# Side-chain preferences of a minibinder against sigma-70

The target is an actinomycete RNA polymerase sigma-70 subunit, possibly a single domain of it: MATRPLISLLHPDVVLHADALAVPKARPVVVRGAQTVAKSATAAASRAQFTGLALVNGLPGLAMLRHGRLCLVLTFTVTDGLITEIDVIGDPARLAALDLAVPEA

The starting design is a 65-residue minibinder: MIRFRREGDRLILELSPGRVVVIDLSRYKRVSVKDGETLEERLRRFMSREEREAAEILEELAEAQ

Predicted structure:
Amino acid sequence: MATRPLISLLHPDVVLHADALAVPKARPVVVRGAQTVAKSATAAASRAQFTGLALVNGLPGLAMLRHGRLCLVLTFTVTDGLITEIDVIGDPARLAALDLAVPEA
Amino acid sequence: MIRFRREGDRLILELSPGRVVVIDLSRYKRVSVKDGETLEERLRRFMSREEREAAEILEELAEAQ
Repeated sequence: MATRPLISLLHPDVVLHADALAVPKARPVVVRGAQTVAKSATAAASRAQFTGLALVNGLPGLAMLRHGRLCLVLTFTVTDGLITEIDVIGDPARLAALDLAVPEA
Repeated sequence: MIRFRREGDRLILELSPGRVVVIDLSRYKRVSVKDGETLEERLRRFMSREEREAAEILEELAEAQ
């Protein structure tokens, strides 16, 4: 059985965007629908050695690191208590431009 | 079901029925992306158990079956 908390957090019409450098095919990806989005973001997670919770431009997100370097960021846009948009950022220029905040002490 | 919302400096996430995680956003401080090793060290040292749990659940959103 699929993980139920994943689906219940996603709006049925959720959209995931991944930039070309976030995916193996090196092309931007757009995925729609909660079932399909839940399947499609798996590739992002497999590249990280460490994943931590962060604020990304003021929104909740994930910072994914490999060899001590930030390699991917996921952001989550929430509307009415459900995730409506996921942005997967792998482009180094986009990563460098983020306002990233993490827990301290 | 309460799922995912922000109330001021609190991020509230209902991971499953009866399991609610509250994250204190006032603990968060801006970091430079260029300081990757410092970023990882801070996350390893300062993420609370609740924050680790939230990250694992959100990462599982990416690992659907």

The site is largely hydrophobic. The binder's fourth strand pairs with the target's C-terminal stretch at Leu100 to Glu104, and its first strand meets target Pro60, Val78 and Ile83. Its first helix lies by target Phe50 and Leu65, and its second by Leu6, Leu62 and Phe76. All structures and changes in binding described here are predictions, not measurements.

## The helices and the paired strand

The first variant, p.Phe46Gly, decreases predicted affinity, so the starting design remains the working design. Binder Phe46 rests on target Pro103, Glu104 and Ala105, which glycine hardly reaches. Losing that cover may be costly in this setting.

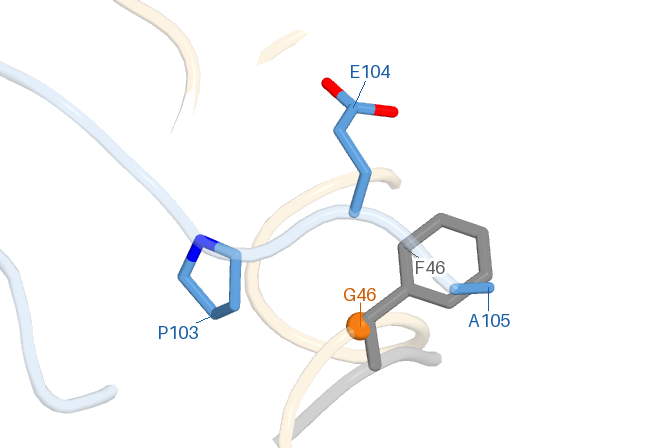
The p.Phe46Gly substitution beside target Pro103, Glu104 and Ala105, with the old side chain gray, the new orange and target residues blue. Here and below, any dashes link polar atoms that lie close in one sampled model; some don't hold up in repeat predictions, and the text doesn't count them.

With p.Lys29Arg, p.Glu59Met and p.Glu63Leu, predicted affinity increases, and all three are carried forward. Binder Glu63 makes little contact, whereas leucine settles against target Thr42, Ala45, Met64 and Leu74. Met59 stays on target Thr51 without glutamate's hydrogen bond, and Arg29 keeps the backbone bond to target Val102. Replacing acids on a nonpolar surface plausibly helps, although no substitution is isolated.

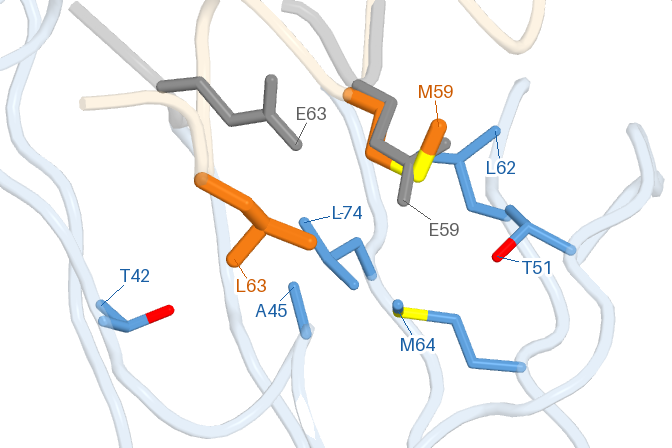
The p.Glu63Leu and p.Glu59Met substitutions near target Thr42, Ala45, Thr51, Met64 and Leu74, with the old binder laid onto the new pose.

Combining p.Phe46Gly with p.Glu51Asp increases predicted affinity, giving a new working design. Gly46 again gives up the ring's contacts. Binder residue 51 shifts from target Leu53 to Pro103, while binder Tyr28 and Ala54 pick up Leu53. Repacking may compensate for the missing ring, but the background has also changed since glycine was first tried, so aspartate cannot take sole credit.

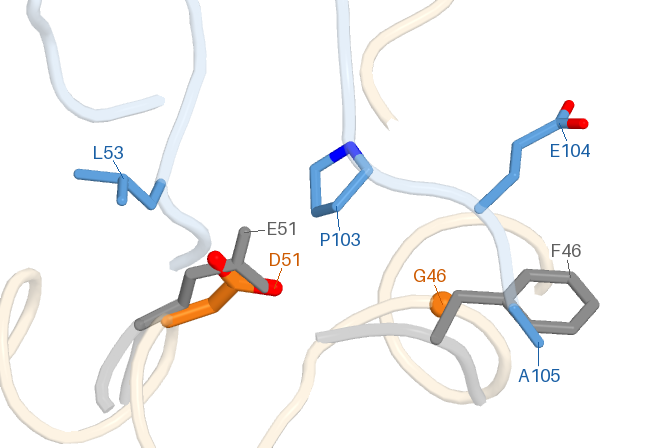
The p.Phe46Gly and p.Glu51Asp substitutions with target Leu53, Pro103, Glu104 and Ala105.

After p.Arg29Tyr, predicted affinity is essentially unchanged, and arginine stays. In the working design, Arg29 forms a salt bridge with target Glu104. Tyrosine loses this but still lies against Glu104 and bonds to the Val102 backbone, suggesting that the charge pair contributes little.

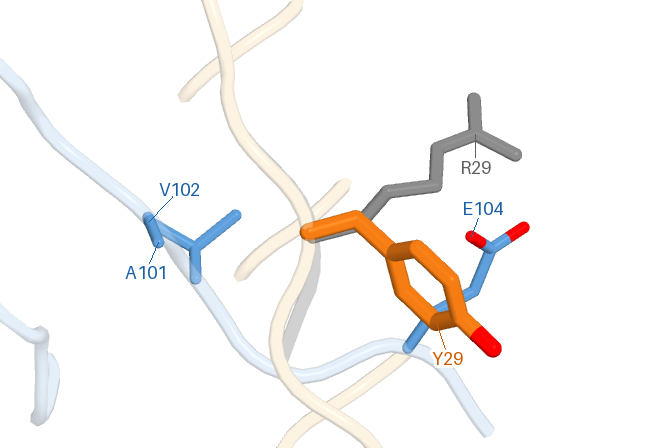
The p.Arg29Tyr substitution beside target Ala101, Val102 and Glu104.

The variant combining p.Arg44Trp, p.Gly46Glu and p.Ala62Phe sharply decreases predicted affinity and is dropped. Binder Ala62 fits against target Phe76 and Ile86, but phenylalanine lies instead on Ala41, Met64 and Leu74, perhaps for lack of room. Trp44 leaves target Phe50 for Gly52, Leu65 and Val102, and Glu46 scarcely engages. Either large ring could disturb the seating of its helix.

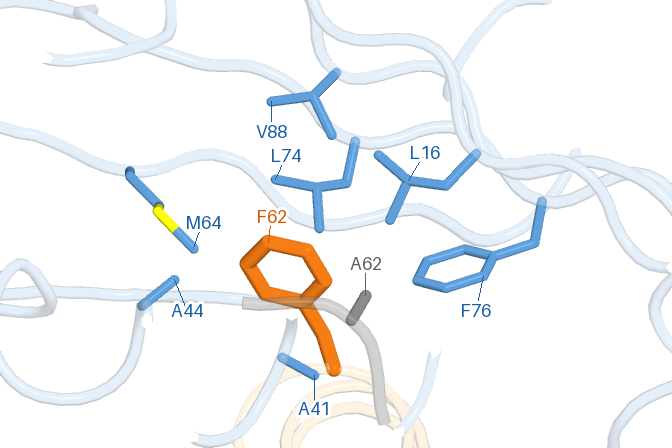
The p.Ala62Phe substitution among target Leu16, Ala41, Met64, Leu74 and Phe76.

Together, p.Ala55Leu and p.Leu58His cause a large decrease in predicted affinity and are not kept. No reliable pose emerges, so the new contacts are unknown. Binder Leu58 ordinarily sits on target Leu62 and Phe76, a greasy patch that may not suit polar histidine. Leucine might also crowd the space near target Leu53, which Ala55 only grazes.

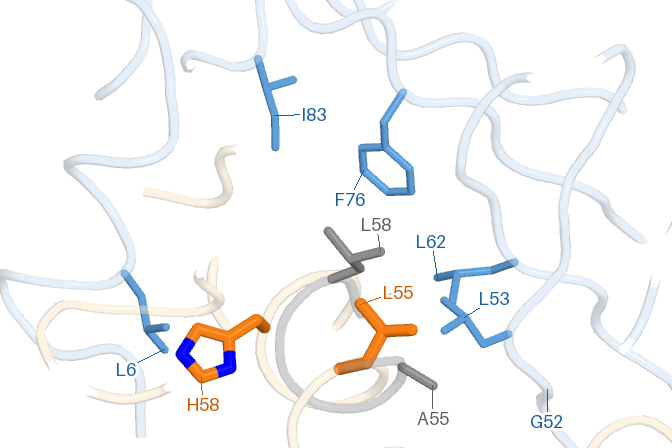
The p.Leu58His and p.Ala55Leu substitutions near target Leu53, Leu62 and Phe76, with the variant laid onto the earlier pose.

For p.Leu39Met, p.Glu40Val and p.Leu61Gln, predicted affinity decreases steeply, and the working design stands. Binder Leu61 nestles against target Leu6, Leu9 and Leu10; glutamine leaves Leu6 and Leu10 and hydrogen-bonds to the backbone of Ile7 and Leu9. Met39 keeps target Leu65 but loses Leu70 and Leu100, while Val40 forfeits a hydrogen bond to target Gly68. The new polar bonds seem unable to repay these losses.

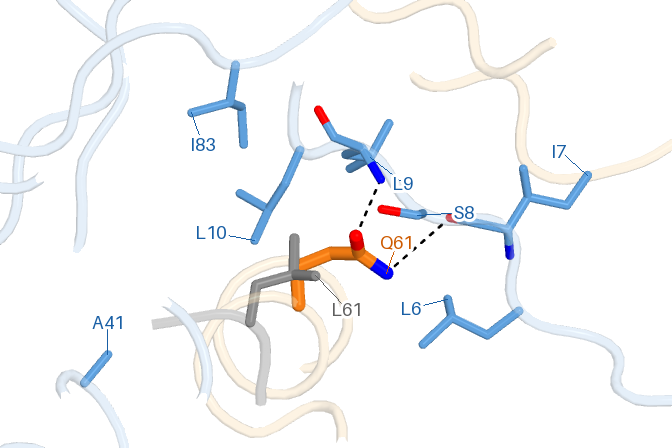
The p.Leu61Gln substitution beside target Leu6, Ile7, Ser8, Leu9 and Leu10.

## The first strand, the loops and the helix end

Introducing p.Phe4Tyr, p.Leu58Phe and p.Met59Phe decreases predicted affinity, and the variant is set aside. Binder Tyr4 retains target Pro60 and Val78 but loses Ile83. Phe58 extends beyond leucine's patch to target Leu53, Pro60 and Ile83, and Phe59 trades target Thr51 and Leu62 for Met64. The enlarged side chains at 4 and 58 may compete for the same space.

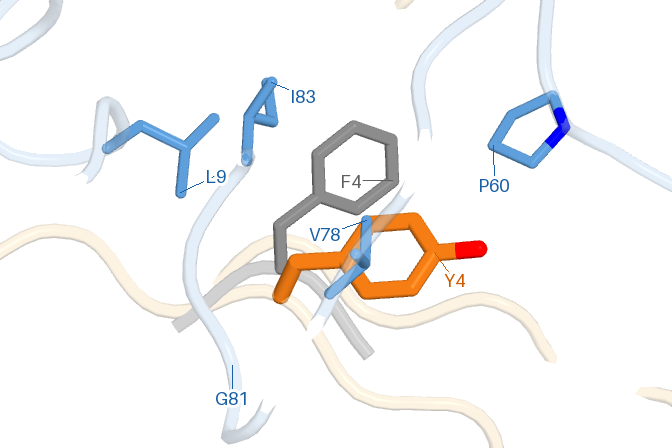
The p.Phe4Tyr substitution with target Pro60, Val78, Gly81 and Ile83.

The set p.Leu25Ile, p.Arg29Ile and p.Ala64Trp leaves predicted affinity about level and is not adopted. Binder Ile25 meets target Leu55 as leucine does, and Ile29 preserves the backbone pairing without the salt bridge. Residue 64 exchanges target Ala43 for Ala41. These positions appear tolerant, though opposing effects could cancel.

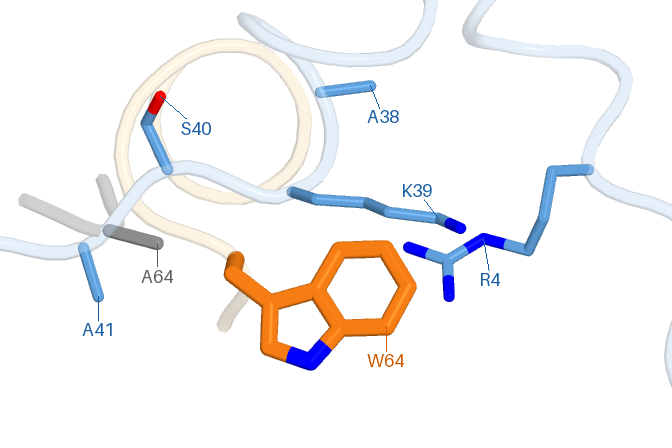
The p.Ala64Trp substitution near target Ala38, Lys39, Ser40 and Ala41, with the old binder laid onto the new pose.

When p.Phe4Thr accompanies p.Arg27Tyr, predicted affinity decreases greatly, and both are discarded. The complex cannot be modelled with confidence. Threonine is probably too short to replace binder Phe4 against target Pro60, Val78 and Ile83, and tyrosine may not reproduce the hydrogen bond from the Arg27 side chain to the target's Glu104 backbone.

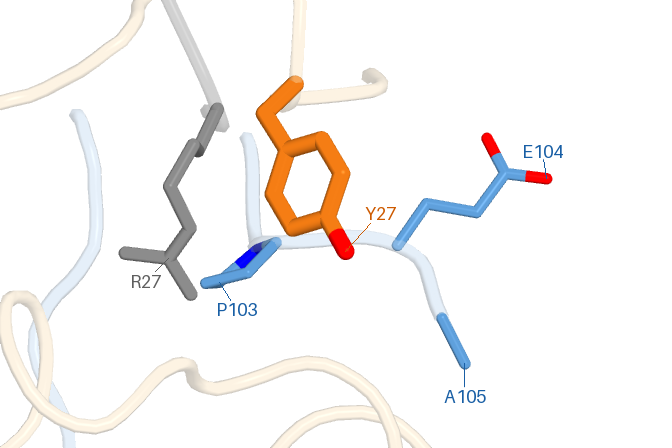
The p.Arg27Tyr substitution beside target Pro103, Glu104 and Ala105.

On its own, p.Ala64Gly increases predicted affinity and enters the working design. Alanine's contact with target Ala43 disappears, glycine merely brushes Ala38, and binder Arg42 regains target Val102. These changes do not clearly explain the gain. A more flexible helix end is one possibility; simple relief of crowding fits less well, since the tryptophan variant is tolerated.

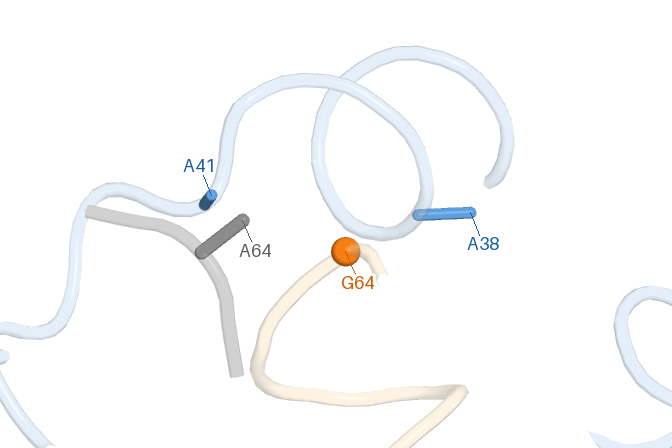
The p.Ala64Gly substitution near target Ala38 and Ala41, with the old binder laid onto the new pose.

## The strands and the hydrophobic face

With p.Tyr28Trp, predicted affinity decreases, so tyrosine is retained. Binder Tyr28 spans target Leu53 to Leu55 and Ala101 to Pro103. Tryptophan loses Ala101, while binder Arg42 slips off target Val102, and binder Met47 and Asp51 off Pro103. The larger ring seems to unsettle its neighbours.

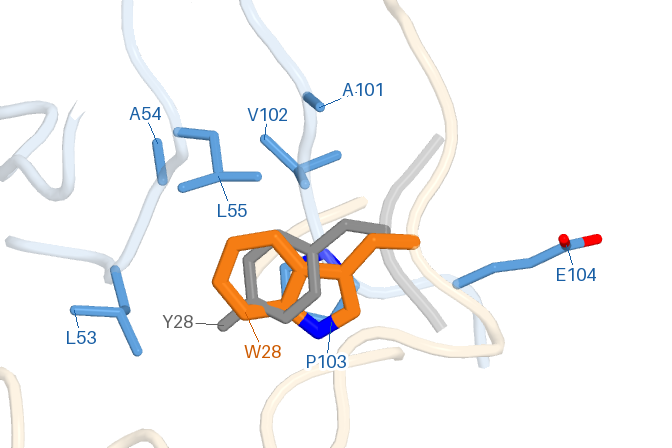
The p.Tyr28Trp substitution among target Leu53 to Leu55 and Ala101 to Glu104.

Predicted affinity holds roughly steady with p.Leu13Ile, which is not carried forward. Binder Leu13 has no consistent target contact in the working design. Isoleucine reaches target Leu9, but binder Arg3 loses target Ser8, suggesting an even exchange at the periphery.

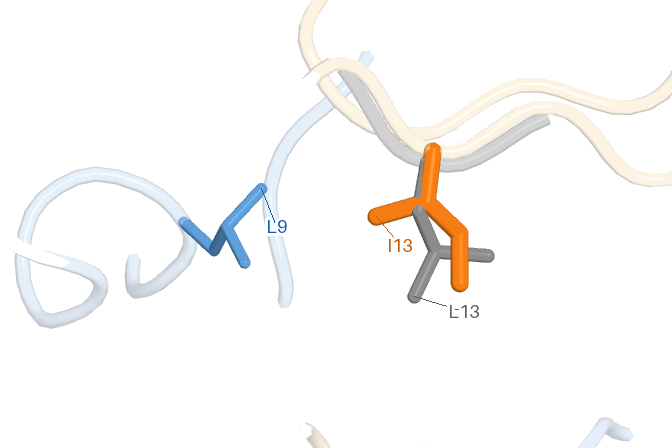
The p.Leu13Ile substitution beside target Leu9.

Pairing p.Leu58Ile with p.Ala62Gly decreases predicted affinity, and neither is kept. Binder Ile58 still meets target Leu62 and Phe76, but Gly62 loses Phe76 and Ile86. Alanine's methyl group may fill a small recess there. Both replacements also favor helices less than the originals, which could contribute.

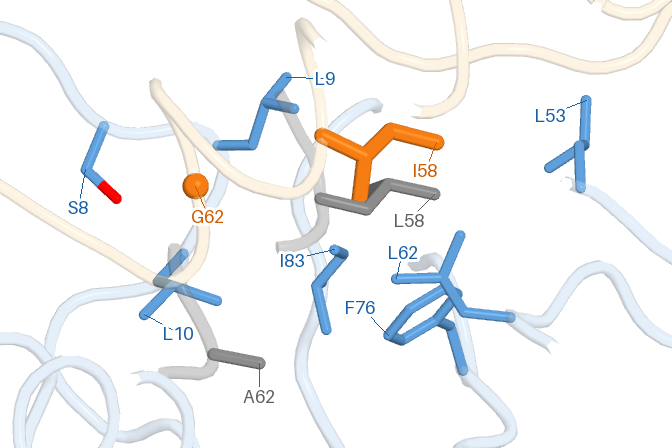
The p.Leu58Ile and p.Ala62Gly substitutions near target Leu9, Leu10, Leu62 and Phe76.

The substitutions p.Ile2Leu and p.Leu39Ile increase predicted affinity and join the working design. Binder residue 2 loosens its contact with target Gly81. Ile39 keeps target Leu65 and exchanges Leu70 for Leu100, while binder Val33 gains target Leu70, Ala96 and Leu100. A better fit in this hydrophobic cluster is plausible, though the two substitutions are not tested separately.

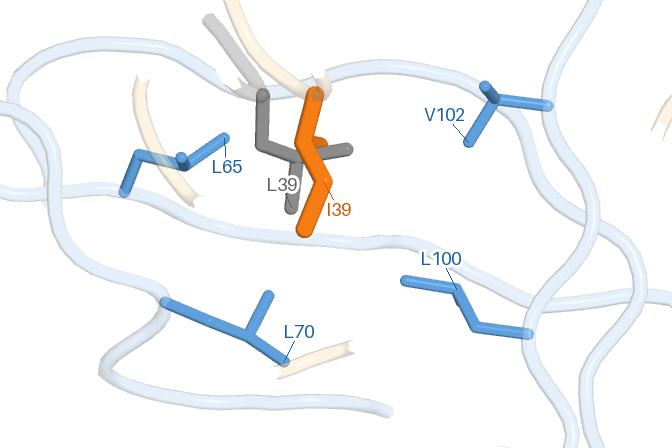
The p.Leu39Ile substitution among target Leu65, Leu70, Leu100 and Val102.

Under p.Phe4Gln, predicted affinity decreases, and phenylalanine stays. Glutamine only skims target Pro60 and Val78, losing Ile83 and the backbone bond to Gly81. Binder Leu2 takes over Val78, Ile83 and that bond, apparently without making up the loss. This isolated substitution supports a preference for a nonpolar ring at position 4.

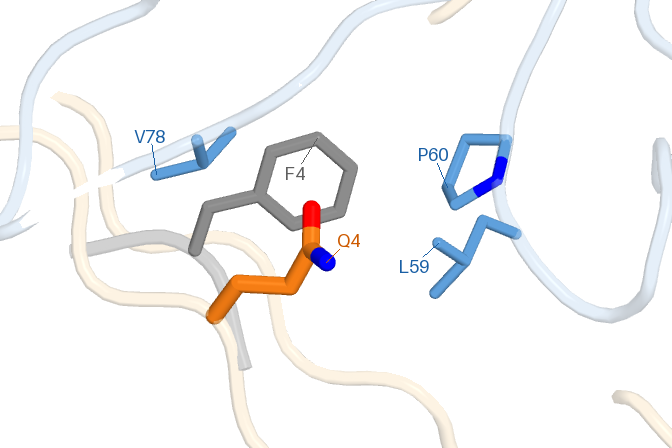
The p.Phe4Gln substitution near target Leu59, Pro60 and Val78, with the old binder laid onto the new pose.

## What the target asks of a binder

The best design overall carries p.Ile2Leu, p.Lys29Arg, p.Leu39Ile, p.Phe46Gly, p.Glu51Asp, p.Glu59Met, p.Glu63Leu and p.Ala64Gly. Its interface is confidently modelled, and its predicted affinity is far above that of the starting design.

Its sequence is: MLRFRREGDRLILELSPGRVVVIDLSRYRRVSVKDGETIEERLRRGMSREDREAAEILMELALGQ

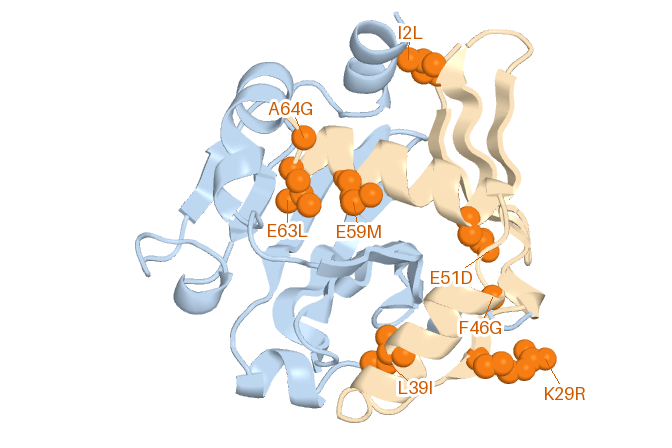
The final complex, with the target pale blue, the binder pale orange and side chains that differ from the start as orange spheres.

The predictions favor closely fitted hydrophobic side chains around a strand paired with the target's Leu100 to Glu104. Single substitutions support binder Phe4 against target Pro60, Val78 and Ile83, Tyr28 between target Leu53 and Pro103, and glycine at binder position 64. Binder position 29 appears to need its backbone bond more than its charge.

Evidence from combined substitutions is less specific. It favors aliphatic residues at binder positions 39, 58 and 61, facing target Leu65, Phe76 and Leu9 respectively, with alanine at 62 and nonpolar residues in place of glutamate at 59 and 63. Gly46 is favored only alongside Asp51 in the revised background.

The predictions argue against polar residues at binder positions 4, 58 and 61, larger rings at 28, 58 and 62, and removal of the methyl group at 62. On this surface, fit appears to matter more than added bulk.